User: How does a nanobody grip a surface that mixes flexible, positively charged lysines with exposed aromatic rings and loop backbone? The target is a YdhG-like domain-containing protein from Myroides.

Target: MNWSEEITFIESIFDQTELVPQIKWGTKVYCLGNAKVVAVGGFKNYVAIWFYKGVFLKDSKNVLINAQEGKTKLLRQWRLTSLDELDSNLLVQYINEAIEVERQGLTLEQQEVKLLESTLFNSYMTNDQILAKAFKALPPYKQKEYIEHFEQAKQEKTKISRIEKAIPLILEAKGLNDKYKK

Starting nanobody: QVQLQESGGGLVQAGGSLKLSCTASGLILNTYDNGWFRQIARKKREFVASIIFFREPLNYLDSVKGRFIISRDDAKNTLYLQMNSLKPEDTAVYYCAAIDVEADDDDEDEEAYWGQGTQVTVSS

In silico complex, binder last:
């Protein structure tokens, strides 16, 4: 099926928001900074709008589904077979909610944060007392930001990369998000 | 241990066809986003084609649309790129790639698995 008109219309709604489109693996993804927020694409039998962190949306109209139950935890889809099914005002409300999810930094792991640790980062501190002292001197909320950042990576090599990029910031008594401050 | 292994590259005259294969071990391709990328000498790696959200949608670089067909055989855990009507500008090293559909936004390049590449050379 040709979904070009539907996709163009839906993207025109995305274009009215503060999101900025980027091309990722051939897909036009609307982002807040580096964060993927929403995209639209044509499937064989429908057009889908997907929210990369759709699990956190209230979804009072129950239009969001998890297309891969048991595999995807965050990603949700709103499927349409025609634009007659699309409530444009509701879509804008969902996008604004999704932007707020990114601003709050919501993750599924935040509910378990009170005992959050990084075994890998602990090993770096065991082997480098200057680093350990600098990290412990940071305010607790900055310490937590670093630990969350390290542990959100899925691969150990990515955890190592994040830790090694963080070390200069920690030694300068900076938080992870200080690079976004004015 | 995850490994992606490309095959099927080679030398072909302009207008010809090649079919690339990428067999995965240590992961199941249909639970990842899958893609083909290419690198022309001394240039940045560029996107060629993808299968997003396990089977759909299929995406293509504009310059290969209508000529290249991405597909996957789930029983063989193998990704394919059928390349038709090849042009000299298609000459590149072709890489297959896979990434978790929910990979962290900040580290997509580091979170992707990559093959070692297969050379495609299209003579004029």
């Amino acid at each position: 099926m040709n979904w070009s008109e539907e996709i163009t219309f839906i993207e025109s709604i995305f274009d009215q928001t503060e999101l900025v489109p980027q091309i990722k693996w051939g897909t036009k993804v609307y982002c807040l900074g580096n964060a993927k927020v929403v995209a639209v694409g044509g499937f064989k039998n429908y057009v889908a709008i997907w929210f990369y962190k759709g699990v956190f949306l209230k979804d009072s109209k129950n239009v969001l589904i998890n297309a891969q139950e048991g595999k995807t935890k965050l990603l949700r889809q709103w499927r349409l077979t025609s634009l007659d099914e699309l409530d444009s005002n509701l879509l804008v409300q969902y996008i604004n909610e999704a932007i707020e999810v990114e601003r709050q930094g919501l993750t599924l792991e935040q509910q378990e944060v009170k005992l959050l640790e990084s075994t890998l980062f602990n090993s770096y501190m065991t082997n480098d007392q200057i680093l350990a002292k600098a990290f412990k001197a940071l305010p607790p909320y900055k310490q937590k930001e670093y630990i969350e950042h390290f542990e959100q990576a899925k691969q150990e090599k990515t955890k190592i990369s994040r830790i090694e990029k963080a070390i200069p910031l920690i030694l300068e008594a900076k938080g992870l998000n200080d690079k976004y401050k004015k | 241990q995850v490994q992606l292994q490309e095959s099927g590259g080679g030398l072909v005259q302009a207008g010809g066809s090649l079919k690339l294969s990428c067999t995965a071990s240590g992961l199941i391709l249909n639970t990842y986003d899958n893609g083909w990328f290419r690198q022309i000498a001394r240039k940045k790696r560029e996107f060629v084609a993808s299968i997003i959200f396990f089977r759909e949608p299929l995406n293509y670089l504009d310059s290969v649309k209508g000529r290249f067909i991405i597909s996957r055989d789930d029983a063989k855990n193998t990704l394919y790129l059928q390349m038709n009507s090849l042009k000299p500008e298609d000459t590149a090293v072709y890489y297959c790639a896979a990434i978790d559909v929910e990979a962290d936004d900040d580290d997509e390049d580091e979170e992707a698995y990559w093959g070692q590449g297969t050379q495609v050379t299209v003579s004029s």

Expert: It has to replace the water around those groups with suitable partners. All structures and binding outcomes here are computed, and none is measured. Each round mutates the template, the best design so far. Numbering is sequential along each chain, not an antibody scheme.

User: What does P57->Y do in CDR2?

Expert: Computed binding holds level, so the template stays. Proline rests against target F43, while tyrosine also reaches G41, G42 and W50. Binder E56 loses its hydrogen bond to the target K44 backbone, which may offset the wider contact.

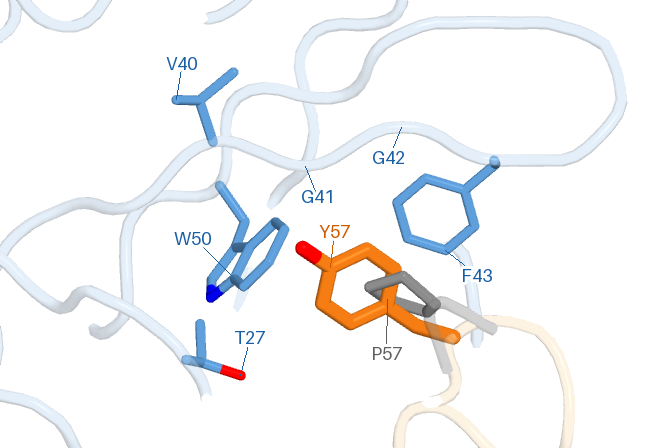
P57->Y, old side chain gray and new orange, with target G41, G42, F43 and W50 in blue. In every panel, a dashed line is a polar contact in that particular model; the text follows the consensus of the predictions, so the two can differ.

User: And F54->W in CDR2 with A98->P in CDR3?

Expert: Computed binding goes down. Tryptophan keeps the contact with target Q68 and adds a hydrogen bond, while position 98 only grazes target W25 either way. These contacts don't explain the decline.

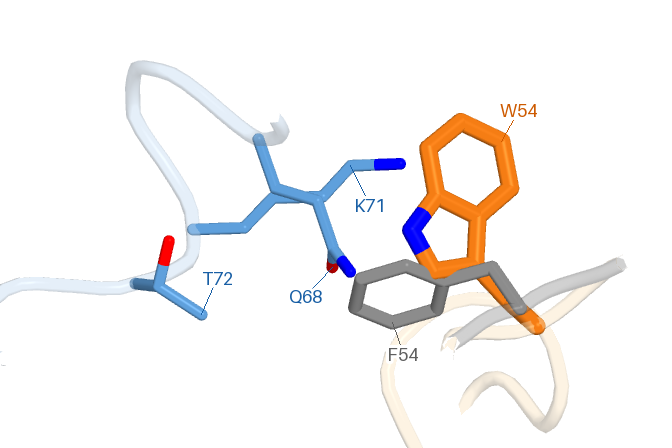
F54->W with target Q68, K71 and T72.

User: What about D104->T in CDR3?

Expert: It leaves computed binding about the same and is not kept. A salt bridge to target R162 gives way to contact with Q152. Binder E111 now pairs with that arginine, perhaps compensating.

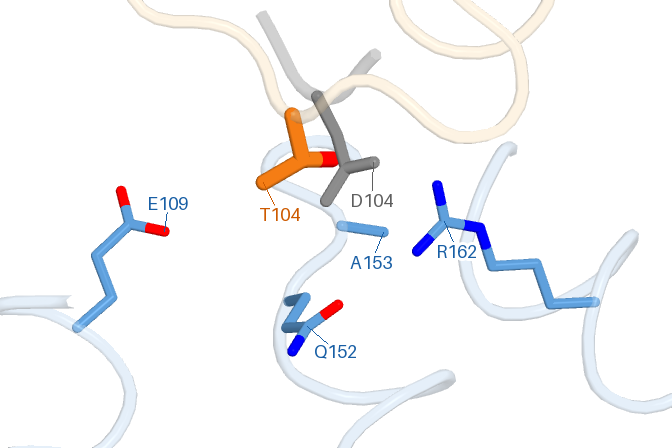
D104->T with target Q152 and R162.

User: How do I99->V and D105->S fare in that loop?

Expert: Computed binding hardly moves, and neither is kept. Valine, like isoleucine, touches target W25. Serine preserves the hydrogen bond to the target K36 backbone and adds one to N34, but gives up the salt bridge with target K53.

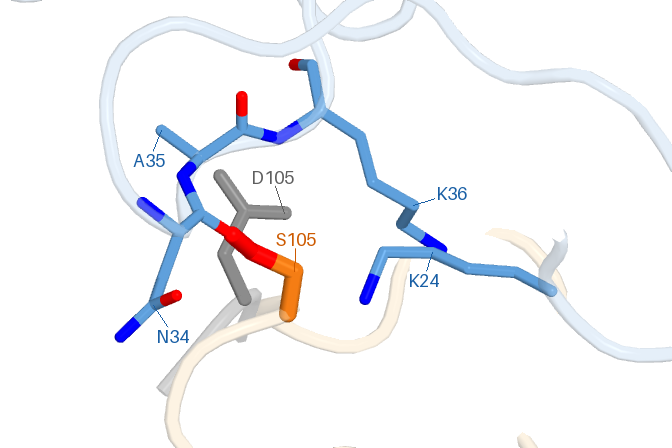
D105->S with target N34, A35 and K36, the old binder overlaid on the new pose.

User: And D106->T next door?

Expert: There is no real change in computed binding, so the template stands. Aspartate only brushes target N34 and R162, and threonine finds no lasting partner, suggesting a peripheral position.

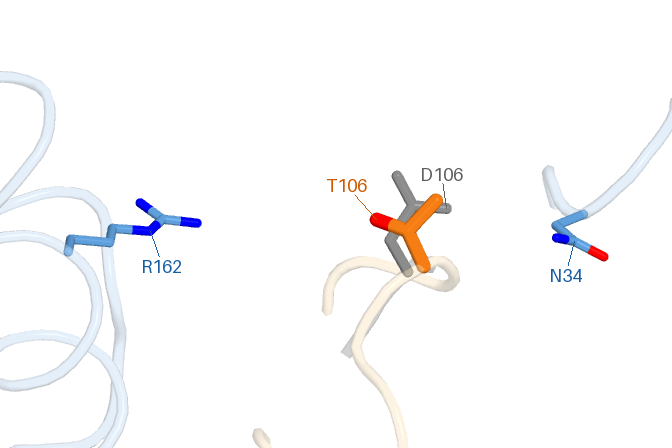
D106->T with target N34 and R162.

User: What happens with T31->D in CDR1?

Expert: Computed binding goes up, making this the template. Both side chains lie against target K71, and a negative charge plausibly suits that lysine, although no salt bridge appears. Binder F53 also gains contact with target Y52, and the binder A112 backbone hydrogen-bonds to target K157.

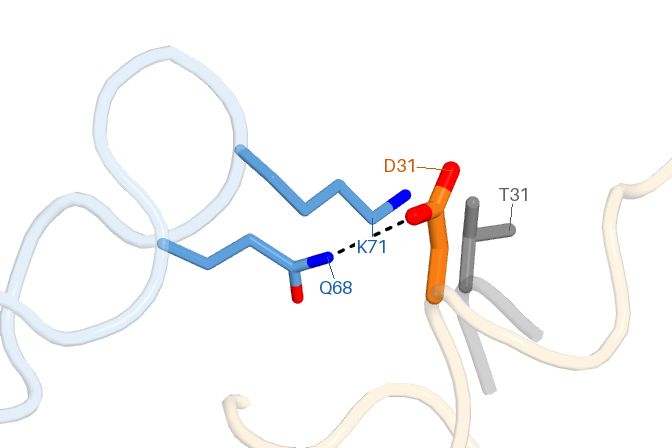
T31->D with target Q68 and K71.

User: What does I99->E do in CDR3?

Expert: It sends computed binding down. Glutamate still meets target W25, but a carboxylate probably suits that ring less than a hydrocarbon does. Binder E108 also loses its salt bridge to target K36.

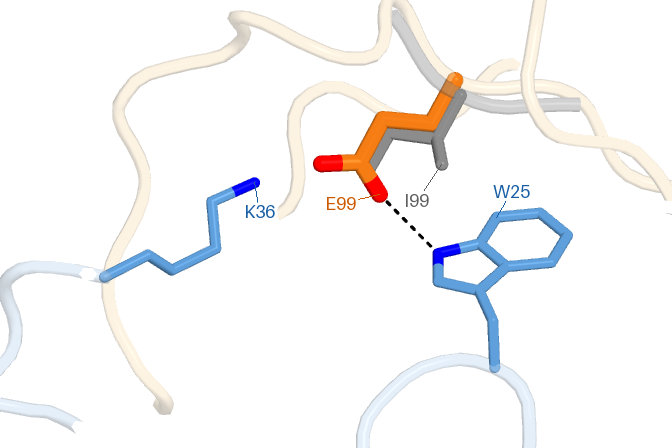
I99->E with target W25 and K36.

User: And E102->L, further along CDR3?

Expert: Computed binding goes down sharply. Glutamate nestles against the target loop and hydrogen-bonds to the backbone of K73, L74 and L75. Leucine's side chain cannot accept hydrogen bonds and makes no stable contact, so an anchor seems to be lost. Binder D31 also parts from target K71.

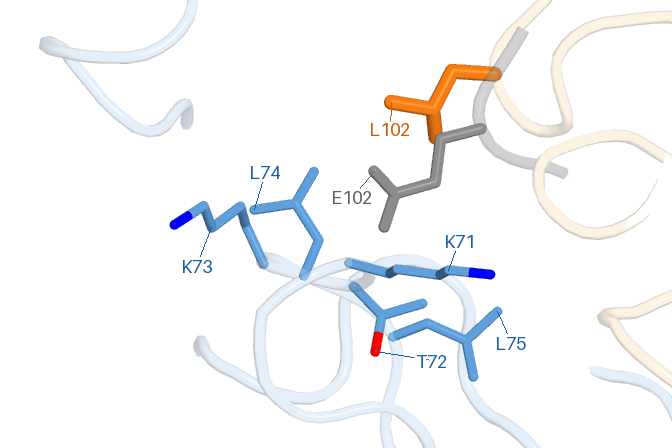
E102->L with target T72, K73, L74 and L75.

User: How about P57->Y together with E102->D?

Expert: Computed binding goes down, and the pose shifts. Tyrosine again spreads from target F43 to G41 and W50. Aspartate bonds to the backbone of target K73 and L74 but misses L75. Since P57->Y alone is neutral on the earlier template, the shorter acid is the likelier cause.

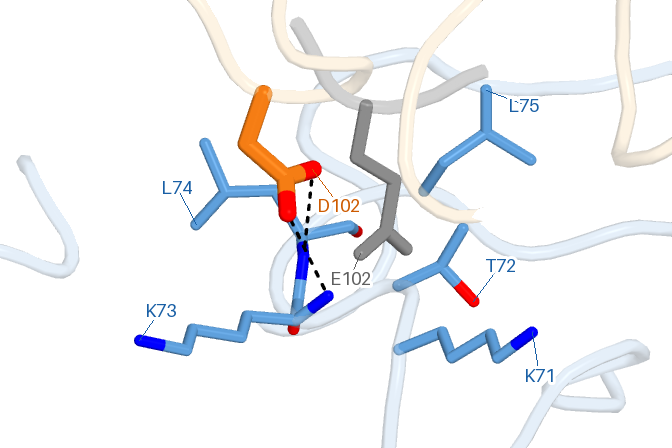
E102->D with target K73, L74 and L75.

User: What of Y32->R in CDR1 with S50->R in CDR2?

Expert: The pair brings computed binding down. Position 32 loses its faint contact with target K71. Position 50 stays against target W25 but trades a hydrogen bond to its backbone for one to target T27, while binder F53 leaves target W50 and Y52. Added bulk or positive charge could be responsible.

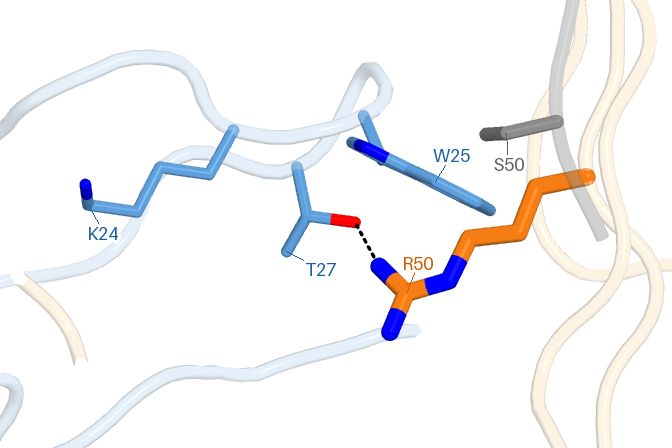
S50->R with target K24, W25 and T27.

User: And D104->F with D106->H in CDR3?

Expert: Here computed binding goes down. Phenylalanine gives up the salt bridge to target R162 and settles against Y52, K53, L74 and L75, while position 106 still just skims target N34. The pose shifts, taking binder F53 off target W50 and binder P57 off target F43, which may outweigh the new contacts.

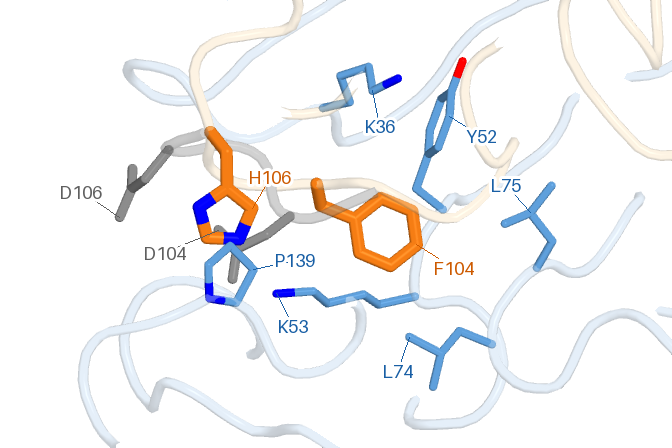
D104->F and D106->H with target Y52, K53, L74 and L75, the old binder overlaid on the new pose.

User: What about D33->V in CDR1 with D106->T?

Expert: Computed binding goes up, and both mutations enter the template. Valine replaces a charge against target W25 with a nonpolar surface, while threonine gives up a faint contact with target N34. Binder F53 gains target F43, and the binder V101 backbone hydrogen-bonds to target K36. The earlier neutral result for D106->T points toward valine, though no round tests it alone.

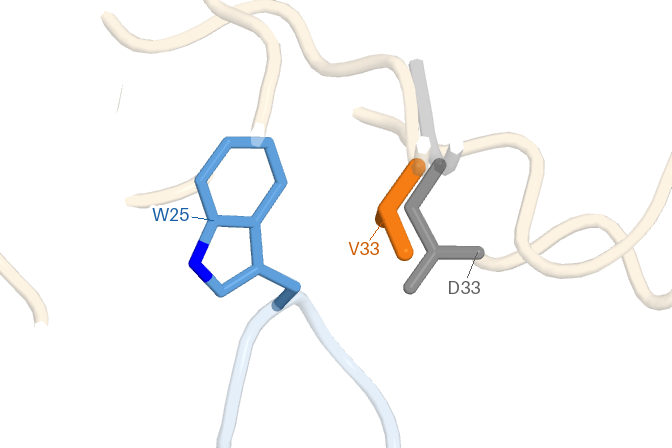
D33->V with target W25.

User: How do F53->N in CDR2 and D107->L in CDR3 fare?

Expert: Together they take computed binding down. Phenylalanine covers target F43, W50 and L75, a hydrophobic patch that asparagine scarcely reaches. Leucine stays beside target R162 but cannot keep the salt bridge. Either loss could matter.

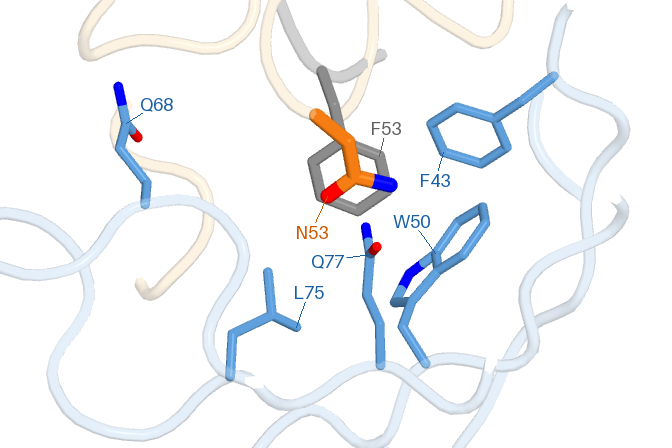
F53->N with target F43, W50 and L75.

User: And D31->E with G35->R, both in CDR1?

Expert: Computed binding goes down steeply. Glutamate adds a salt bridge to the existing contact with target K71. Arginine presses against target W25, which glycine hardly meets, and bonds to its backbone. However, binder V33 loses contact with that tryptophan and binder S50 loses its hydrogen bond there. Crowding by arginine is plausible, but the mutations are not separated.

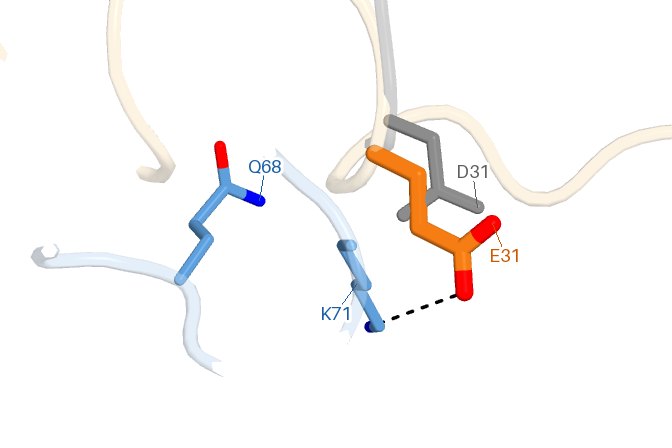
D31->E with target Q68 and K71.

User: What comes of V33->L in CDR1 with F54->D in CDR2?

Expert: With these, computed binding goes down. Leucine still touches target W25, but aspartate abandons the phenylalanine's contact with target Q68. Binder S50 loses its hydrogen bond to target W25, and binder F53 slips off target F43 and W50. Either mutation could drive this rearrangement.

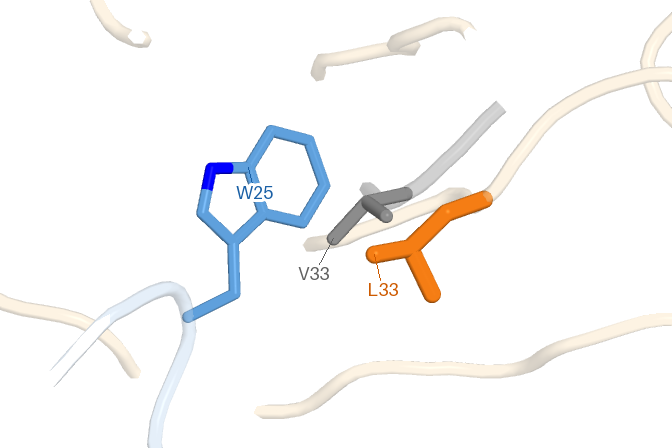
V33->L with target W25.

User: And F53->Y alone?

Expert: Computed binding goes down. Tyrosine meets the same target residues, F43, W50 and L75, so the contacts offer no explanation. Placing a hydroxyl in a nonpolar patch may carry a cost.

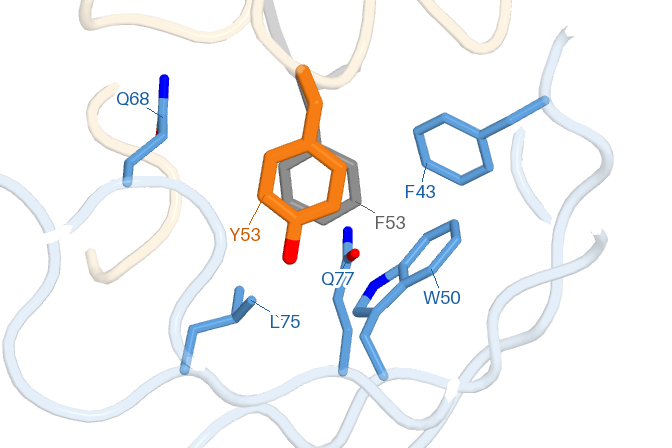
F53->Y with target F43, W50 and L75.

User: What does P57->A do?

Expert: It moves computed binding down. In this template proline fits against target G41, F43 and W50, whereas alanine only brushes G42 and F43. Given that tyrosine alone is tolerated, the position seems to need enough bulk to cover this surface.

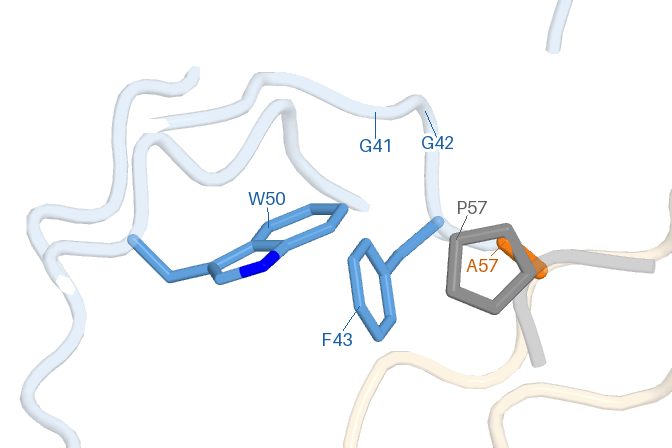
P57->A with target G41, G42, F43 and W50.

User: Which design is best overall, and what does this target want?

Expert: The best carries T31->D, D33->V and D106->T. Its computed binding is far above the start's, and its interface is predicted with confidence.

Final nanobody: QVQLQESGGGLVQAGGSLKLSCTASGLILNDYVNGWFRQIARKKREFVASIIFFREPLNYLDSVKGRFIISRDDAKNTLYLQMNSLKPEDTAVYYCAAIDVEADDTDEDEEAYWGQGTQVTVSS

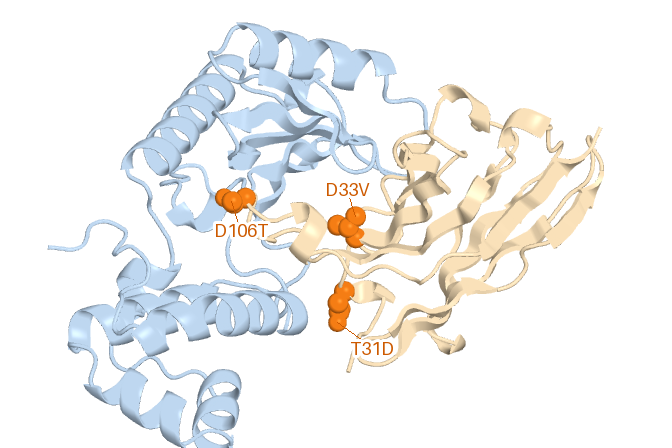
The final complex, target pale blue and binder pale orange, with side chains changed from the start as orange spheres.

The predictions favor a largely nonpolar cradle for target W25, built from binder V33, A97, I99 and A112 and framework F37 and F47, with binder S50 bonding to the tryptophan's backbone. At the patch around target F43 and W50, they favor phenylalanine at binder 53 and proline at 57. Binder 102 does best as glutamate, whose carboxylate reaches the target backbone from K73 to L75.

Around these anchors, acids suit the basic surface: binder D31 beside target K71, binder D105 and E108 at target K36, and binder D104 and D107 at target R162, though 104 and 105 tolerate small polar replacements.

The predictions disfavor charged side chains against target W25, polar groups at binder 53, alanine at 57, and a nonpolar or probably even a shorter side chain at 102. They also caution against bulky additions that gain contacts while displacing established ones.